Q: What is the target, and where does the binder sit?

A: It is an esterase from Mycobacteriaceae. A nanobody sits on a site made mostly of loops, with some helical residues. Nothing here is measured in a lab: the structures are computed, and each effect is judged from a predicted interface.

Q: The target sequence is: MVAVDGGGGYWHKRASGDDAGSMVLDELLPMLTDQGLDTSRVGFIGWSMGGYGALLLGARLGPARTAAICAVSPALWTSPGAAAPGAFDDAADYEANSVWGLPALGQIPVRIDCGNSDPFASATREFIAQLPNPPAGGFSPGGHDGGFWSQQLPAEISWLAPLLVRG

The starting nanobody is: DVQLVESGGGLVQAGGSLGLSCAASGTIRRVVIMGWYRQAPGKQREMVATSPSPDHPDYADSAKGRFTISRDNAKNTVYLQMNSLKPEDTAVYYCNYLIDEGPGYFESYWGQGTQVTVSS

Predicted complex (target, then binder):
Amino acid sequence: MVAVDGGGGYWHKRASGDDAGSMVLDELLPMLTDQGLDTSRVGFIGWSMGGYGALLLGARLGPARTAAICAVSPALWTSPGAAAPGAFDDAADYEANSVWGLPALGQIPVRIDCGNSDPFASATREFIAQLPNPPAGGFSPGGHDGGFWSQQLPAEISWLAPLLVRG
Amino acid sequence: DVQLVESGGGLVQAGGSLGLSCAASGTIRRVVIMGWYRQAPGKQREMVATSPSPDHPDYADSAKGRFTISRDNAKNTVYLQMNSLKPEDTAVYYCNYLIDEGPGYFESYWGQGTQVTVSS
Repeated sequence: MVAVDGGGGYWHKRASGDDAGSMVLDELLPMLTDQGLDTSRVGFIGWSMGGYGALLLGARLGPARTAAICAVSPALWTSPGAAAPGAFDDAADYEANSVWGLPALGQIPVRIDCGNSDPFASATREFIAQLPNPPAGGFSPGGHDGGFWSQQLPAEISWLAPLLVRG
Repeated sequence: DVQLVESGGGLVQAGGSLGLSCAASGTIRRVVIMGWYRQAPGKQREMVATSPSPDHPDYADSAKGRFTISRDNAKNTVYLQMNSLKPEDTAVYYCNYLIDEGPGYFESYWGQGTQVTVSS
């Protein structure tokens, strides 16, 4: 398991030159392979902006290499106009990096967990409704905080681990 | 350090109105989403209204047409105007701010709550 800090670029290429998403896919995964880790099939898990990042990067890497995606309290915006300042450079940046309607997410096992009191709960319900297949996970009591994420983690790992280990 | 304080709660007759406000103080980087939640005795906390940063309000079905959320970003203050109140609106009302604390990190903060009681 490798943890990655996405910085201020929100997991995609920005006008500033930041691109934590390409760093993961084009630099980190090859480096892990060179260190002897099996990166032929990888799982993605993250919370908040990292939940959005897990969906984005998992879909971009594709169903041949992405074993599973677990998005926890994902920071999702239903439109460019709804997005927080700084999440995207502009509407074109939003559209180029949207996780909405990505066909790959219908071919990868997806789990989504979110708190009922999470400010992203409404957008997350809309996202789930447009997925090609119902994801694992669901909504339960909690907000957008580390307490909820810690509470959900054992179930998320129990879901994720068998998908990474194949006979 | 962020502190949220709700005000405006109280006792009101059914059909009446109340205005709630929530002010934030402390070190605040950037507020992303402001919202109102409520918890009635014996029930789980539920969303009432949220205001994402681009001013796209979202309401629970129970609040639509009766409640209005608004925000004053200069004062880091969110408001909830509640009209046509019903006894089932009786609850402790909490504000919640989702704050961008830095690269890749959002954190939500809760107020202590303000009691709203609607008598029949």

How are substitutions compared?

A: Each candidate is built on the baseline, the best design so far, and compared with it. Substitutions are always in the nanobody, numbered sequentially rather than by an antibody scheme.

Q: What does tyrosine in place of Phe106, in CDR3, do?

A: It gives a predicted gain and becomes the baseline. The ring still lies against the target's Met49, Ala75 and Phe120, and now reaches Tyr10. The added hydroxyl may suit a polar edge of this greasy pocket.

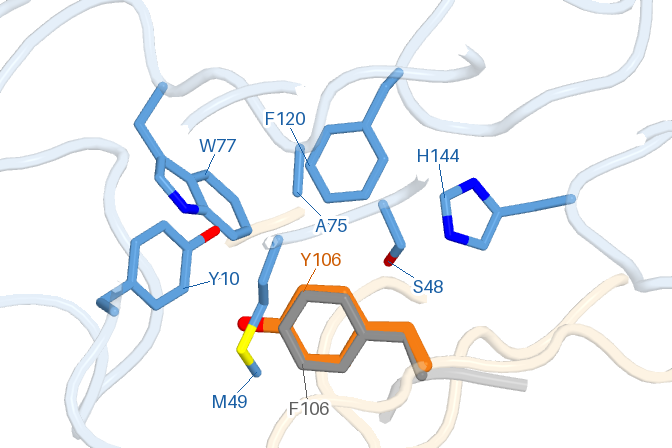
Tyrosine in place of Phe106 near the target's Tyr10, Met49 and Phe120, with the old side chain gray, the new orange and the target blue. Each close-up shows one of several predicted models, with close polar atoms joined by dashes; the text follows the consensus of the predictions, so the two can differ.

Q: And proline in place of Ile33, in CDR1, with isoleucine in place of CDR3's Leu98?

A: Predicted affinity falls sharply, and no reliable pose emerges. Both original residues touch the target's Pro119 and Phe120, with Ile33 also meeting Trp77 and Leu98 meeting His144. Reshaping both may spoil a close hydrophobic fit, though their effects cannot be separated.

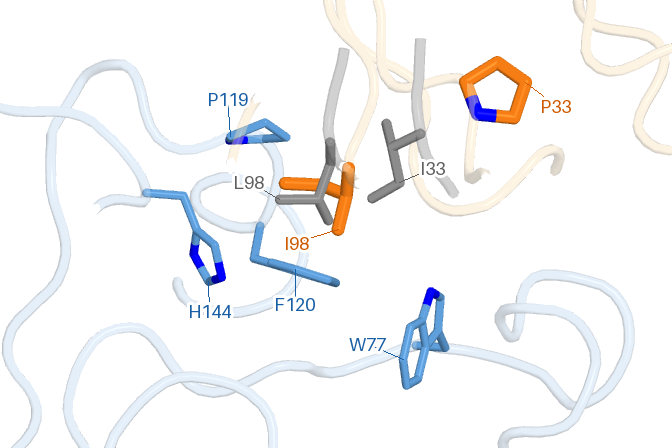
Substitutions at nanobody positions 33 and 98, by the target's Trp77, Pro119, Phe120 and His144.

Q: What about threonine in place of Ser53, in CDR2?

A: Predicted binding is essentially unchanged, so serine stays. Serine grazes the target's Gly81 and Ala82, while threonine, with its extra methyl, rests on Ala82. That small contact apparently adds little.

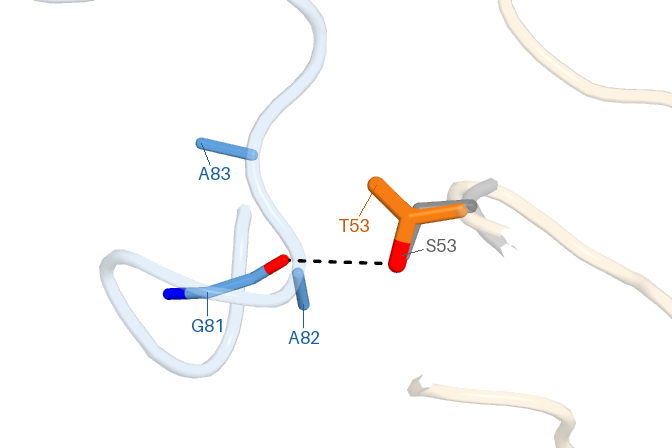
Threonine in place of Ser53, near the target's Gly81 and Ala82.

Q: Tyrosine in place of Arg30, in CDR1?

A: The prediction is level, and arginine remains. A hydrogen bond to the backbone of the target's Pro85 gives way to packing against that proline, seemingly an even trade.

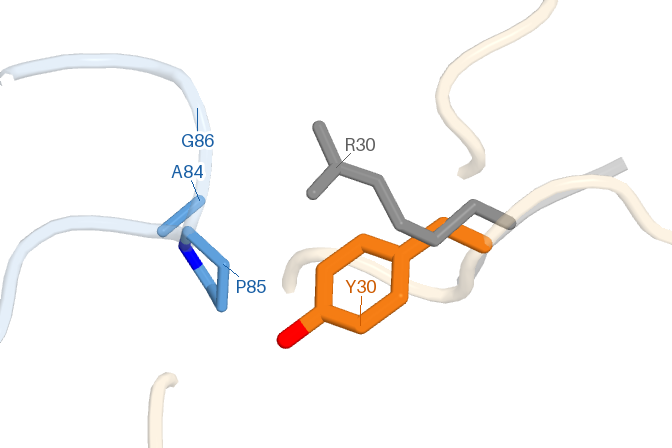
Tyrosine in place of Arg30, beside the target's Pro85.

Q: How about tyrosine in place of Ile33, with methionine in place of CDR3's Gly104?

A: That is a large predicted loss, with no dependable pose. Tyrosine may crowd Ile33's seat on the target's Trp77, Pro119 and Phe120. Methionine may disturb the loop where Gly104 forms a backbone hydrogen bond with the target's Gly7. Either could be responsible.

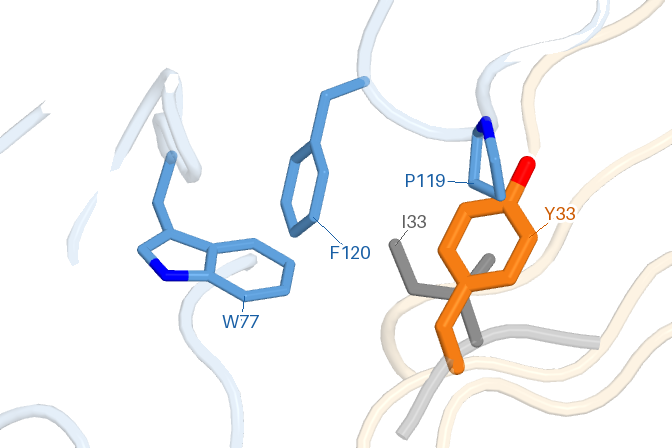
Tyrosine in place of Ile33, by the target's Trp77, Pro119 and Phe120.

Q: Aspartate in place of CDR1's Val32, with tryptophan in place of Ser53?

A: The pair is predicted to weaken binding greatly, leaving the pose uncertain. Val32 leans on the target's Trp77, where a charge could be costly to bury. Tryptophan may also be too large for serine's spot by the target's Gly81 and Ala82. Neither effect is isolated.

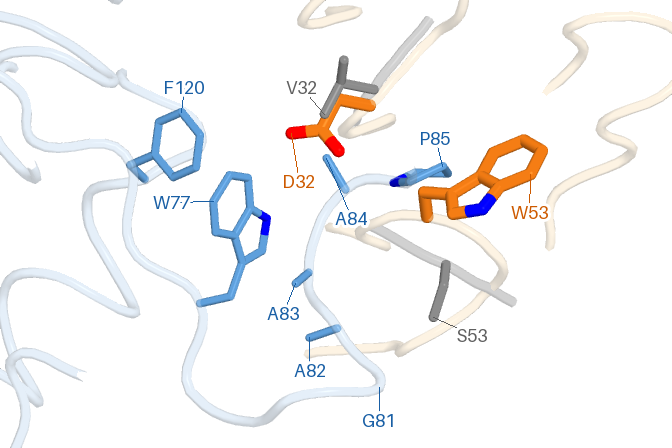
Substitutions at nanobody positions 32 and 53, near the target's Trp77, Gly81 and Ala82.

Q: What does proline in place of Val32 do alone?

A: Predicted affinity drops steeply, again without a trustworthy pose. Proline restricts the backbone and lacks an amide hydrogen, so it may distort the loop that holds valine against the target's Trp77.

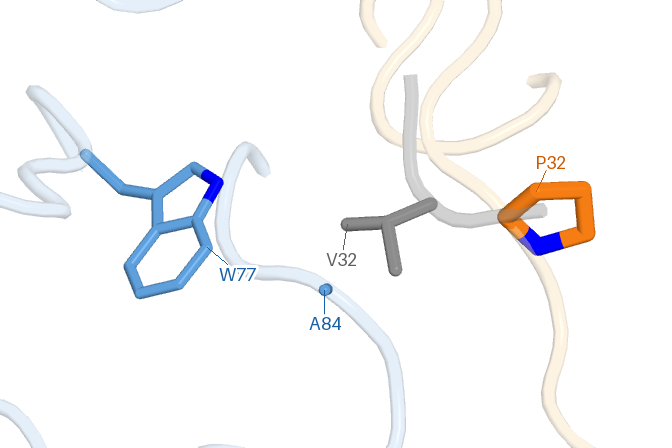
Proline in place of Val32, near the target's Trp77 and Ala84.

Q: Leucine in place of His56, in CDR2?

A: It is predicted to be neutral and is not kept. Both side chains touch the target's Ala82. Elsewhere, the nanobody's Tyr106 adds a backbone hydrogen bond to the target's Ser48, and its Glu107 meets Asp145, without evident benefit.

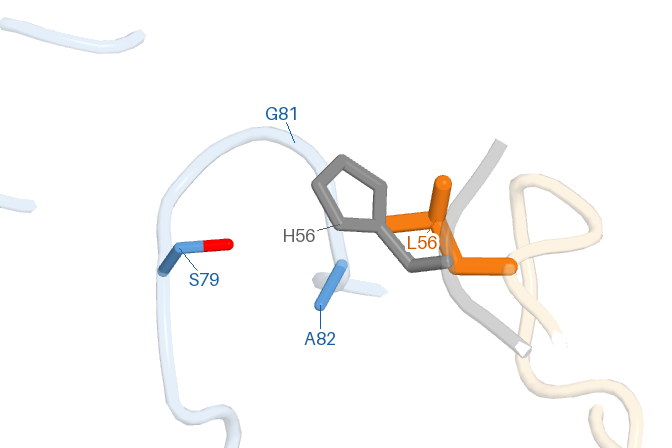
Leucine in place of His56, beside the target's Gly81 and Ala82.

Q: Lysine in place of Arg30, together with phenylalanine in place of Tyr106?

A: This candidate is a predicted loss. Both positions keep their contacts and the nanobody's Ser53 gains a hydrogen bond to the target's Gly81, but its Ser108 loses hydrogen bonds to His144. The result fits the earlier preference for tyrosine, although lysine may contribute.

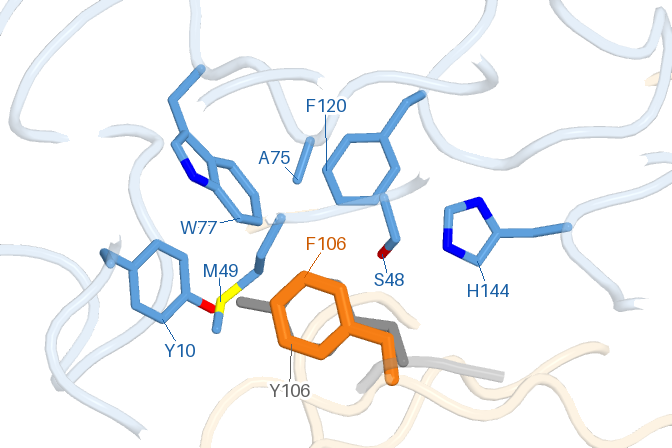
Phenylalanine in place of Tyr106, among the target's Tyr10, Met49, Phe120 and His144.

Q: What about alanine in place of Pro103, in CDR3?

A: Predicted affinity rises, making this the baseline. Proline rests on the target's Gly7, whereas alanine only brushes Asp5. However, the nanobody's Tyr106 gains a backbone hydrogen bond to the target's Ser48, and its Ser108 packs against His144. A less constrained loop may settle better.

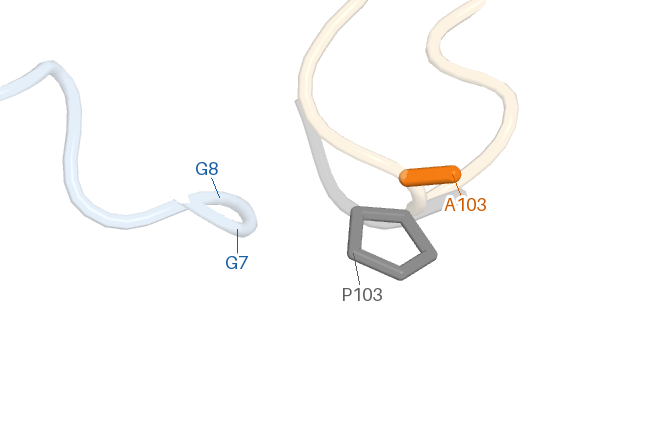
Alanine in place of Pro103, near the target's Gly7 and Gly8.

Q: Glutamine in place of Tyr106?

A: A large predicted loss follows, with no credible pose. In this baseline, tyrosine hydrogen-bonds to the target's Tyr10 and nestles among Met49, Ala75, Trp77 and Phe120. Glutamine offers polar groups but probably cannot replace the ring's broad surface.

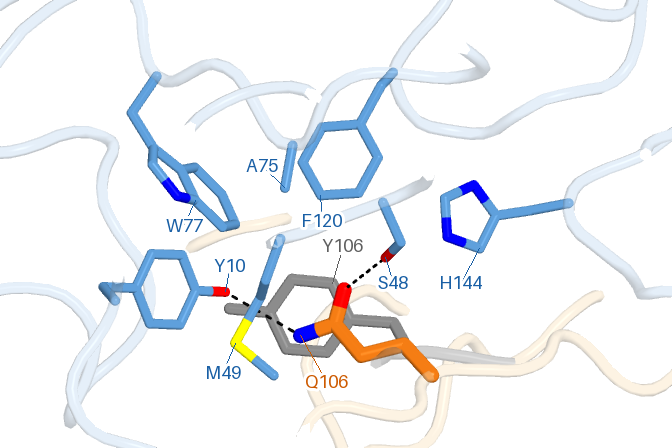
Glutamine in place of Tyr106, among the target's Tyr10, Met49, Trp77 and Phe120.

Q: Isoleucine in place of CDR2's Pro52, with phenylalanine in place of CDR3's Tyr105?

A: Together they are predicted to strengthen binding, and both enter the baseline. Isoleucine keeps proline's contact with the target's Trp77 and adds Ala82 and Ala84. Phenylalanine packs against the target's Trp47 and Trp149, where tyrosine only skims the surface. The nanobody's Val32 loses the target's Trp77, and its His56 loses Gly81. Added hydrophobic contact plausibly outweighs this, but neither substitution can be credited alone.

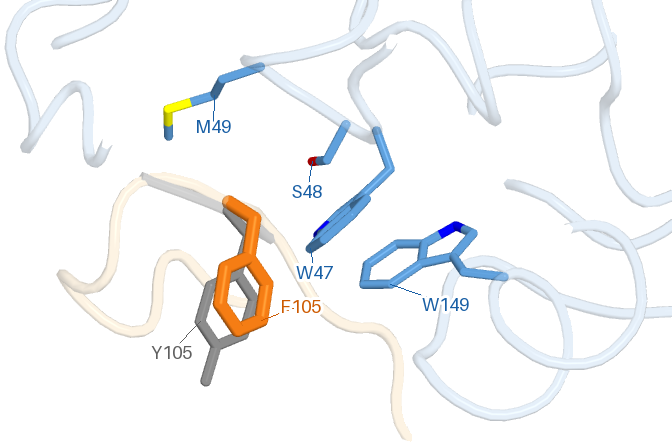
Phenylalanine in place of Tyr105, near the target's Trp47 and Trp149.

Q: Phenylalanine in place of Leu98?

A: Predicted binding weakens severely, and the pose becomes unreliable. Leucine fits against the target's Pro119, Phe120 and His144, where a larger, rigid ring probably lacks room.

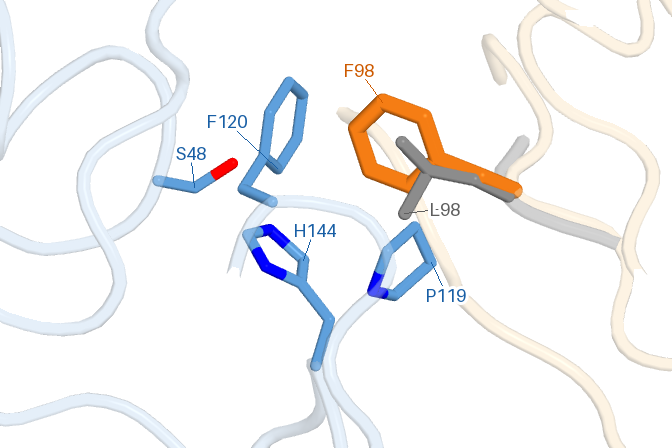
Phenylalanine in place of Leu98, overlaid on the baseline pose near the target's Pro119, Phe120 and His144.

Q: Leucine in place of Val32?

A: Predicted affinity falls. Both touch the target's Ala84, but the nanobody's Phe105 loses the target's Trp149. Its Tyr106 loses Trp77 and the Ser48 bond while gaining a hydrogen bond to Tyr10. The longer side chain may shift how the nanobody sits.

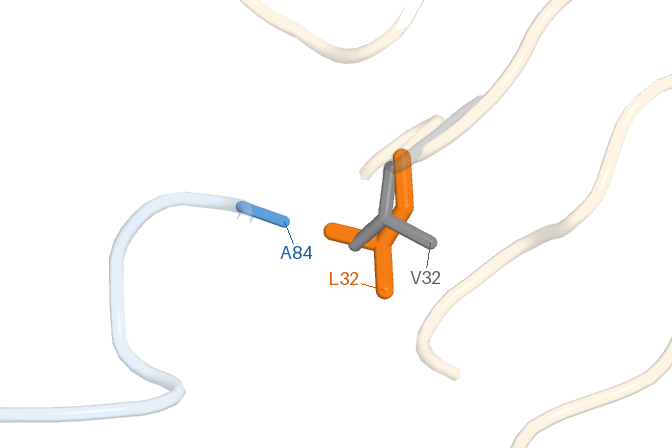
Leucine in place of Val32, beside the target's Ala84.

Q: Leucine in place of Glu101, in CDR3?

A: It brings a predicted loss. Neither residue steadily touches the target, so direct contacts do not explain it. The nanobody's Phe105 loses the target's Trp47, and its Tyr106 loses backbone bonds to Ser48 and His144, suggesting an altered loop shape.

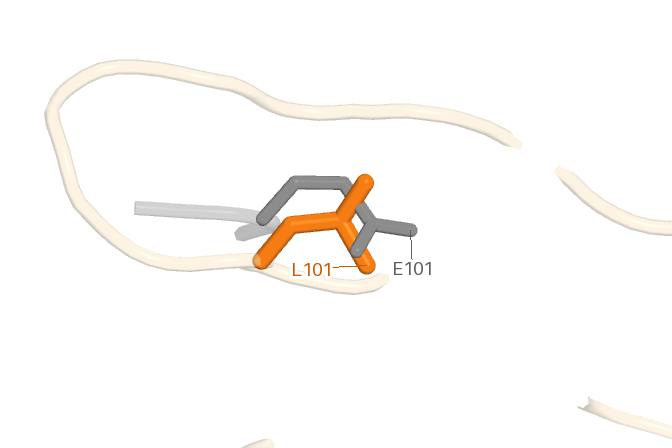
Leucine in place of Glu101, with no target residue close enough to draw.

Q: Phenylalanine in place of Ile33?

A: The predicted loss is large. Of isoleucine's target partners, the ring keeps Pro119 but loses Trp77 and Phe120. The nanobody's Val32 regains the target's Trp77, but its Tyr37, Ile52 and Glu107 each lose a contact. The added bulk may pry the surfaces apart.

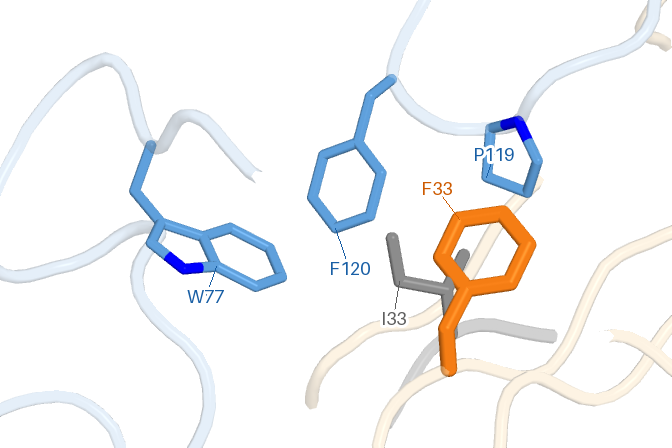
Phenylalanine in place of Ile33, by the target's Trp77, Pro119 and Phe120.

Q: Proline in place of Ala103?

A: This is predicted to weaken binding greatly. Alanine grazes the target's Asp5, and proline grazes Gly7 and Gly8. The nanobody's Asp58 gains a hydrogen bond to the target's Ser122, but its Phe105 loses both tryptophans and its Ile52 loses Ala84. Proline's stiffness may again keep CDR3 from settling.

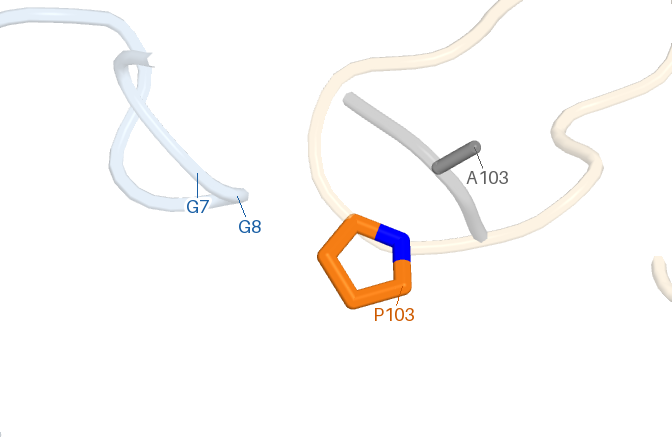
Proline in place of Ala103 near the target's Gly7 and Gly8, with the baseline overlaid on the new pose.

Q: Which design is best overall?

A: The one carrying Ile52, Ala103, Phe105 and Tyr106. It shows a large predicted gain over the start, with moderate confidence in its interface.

Its sequence is: DVQLVESGGGLVQAGGSLGLSCAASGTIRRVVIMGWYRQAPGKQREMVATSISPDHPDYADSAKGRFTISRDNAKNTVYLQMNSLKPEDTAVYYCNYLIDEGAGFYESYWGQGTQVTVSS

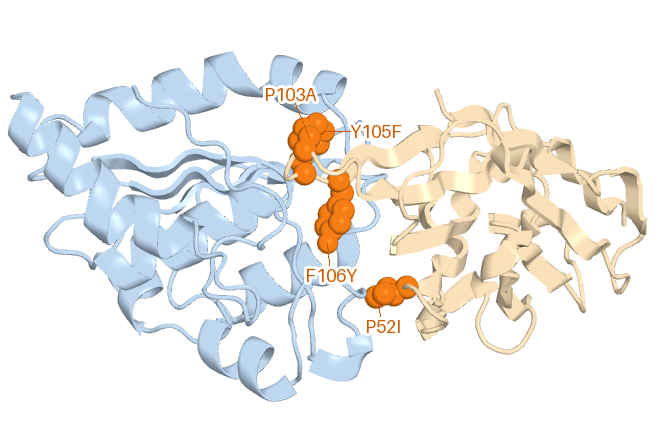
The final complex, with the target pale blue, the nanobody pale orange and the changed side chains as orange spheres.

Q: What does this target want from a binder?

A: The predictions favor closely fitted aliphatic side chains, the nanobody's Ile33 and Leu98, against the target's Pro119 and Phe120, with compact Val32 nearby. They favor Tyr106 in the pocket lined by the target's Tyr10, Met49, Ala75 and Trp77. As a pair, hydrophobic Ile52 and Phe105 suit the target's Trp77 and its Trp47 and Trp149, respectively. Hydrogen bonds from the nanobody's Tyr106 and Ser108 to the target's His144 accompany this packing.

Alanine at nanobody position 103 and glutamate at 101 seem to support CDR3's shape, while 30, 53 and 56 tolerate some change. The predictions argue against aromatic rings at 33 or 98, proline at 32 or 103, leucine at 32 or 101, and giving up the ring at 106.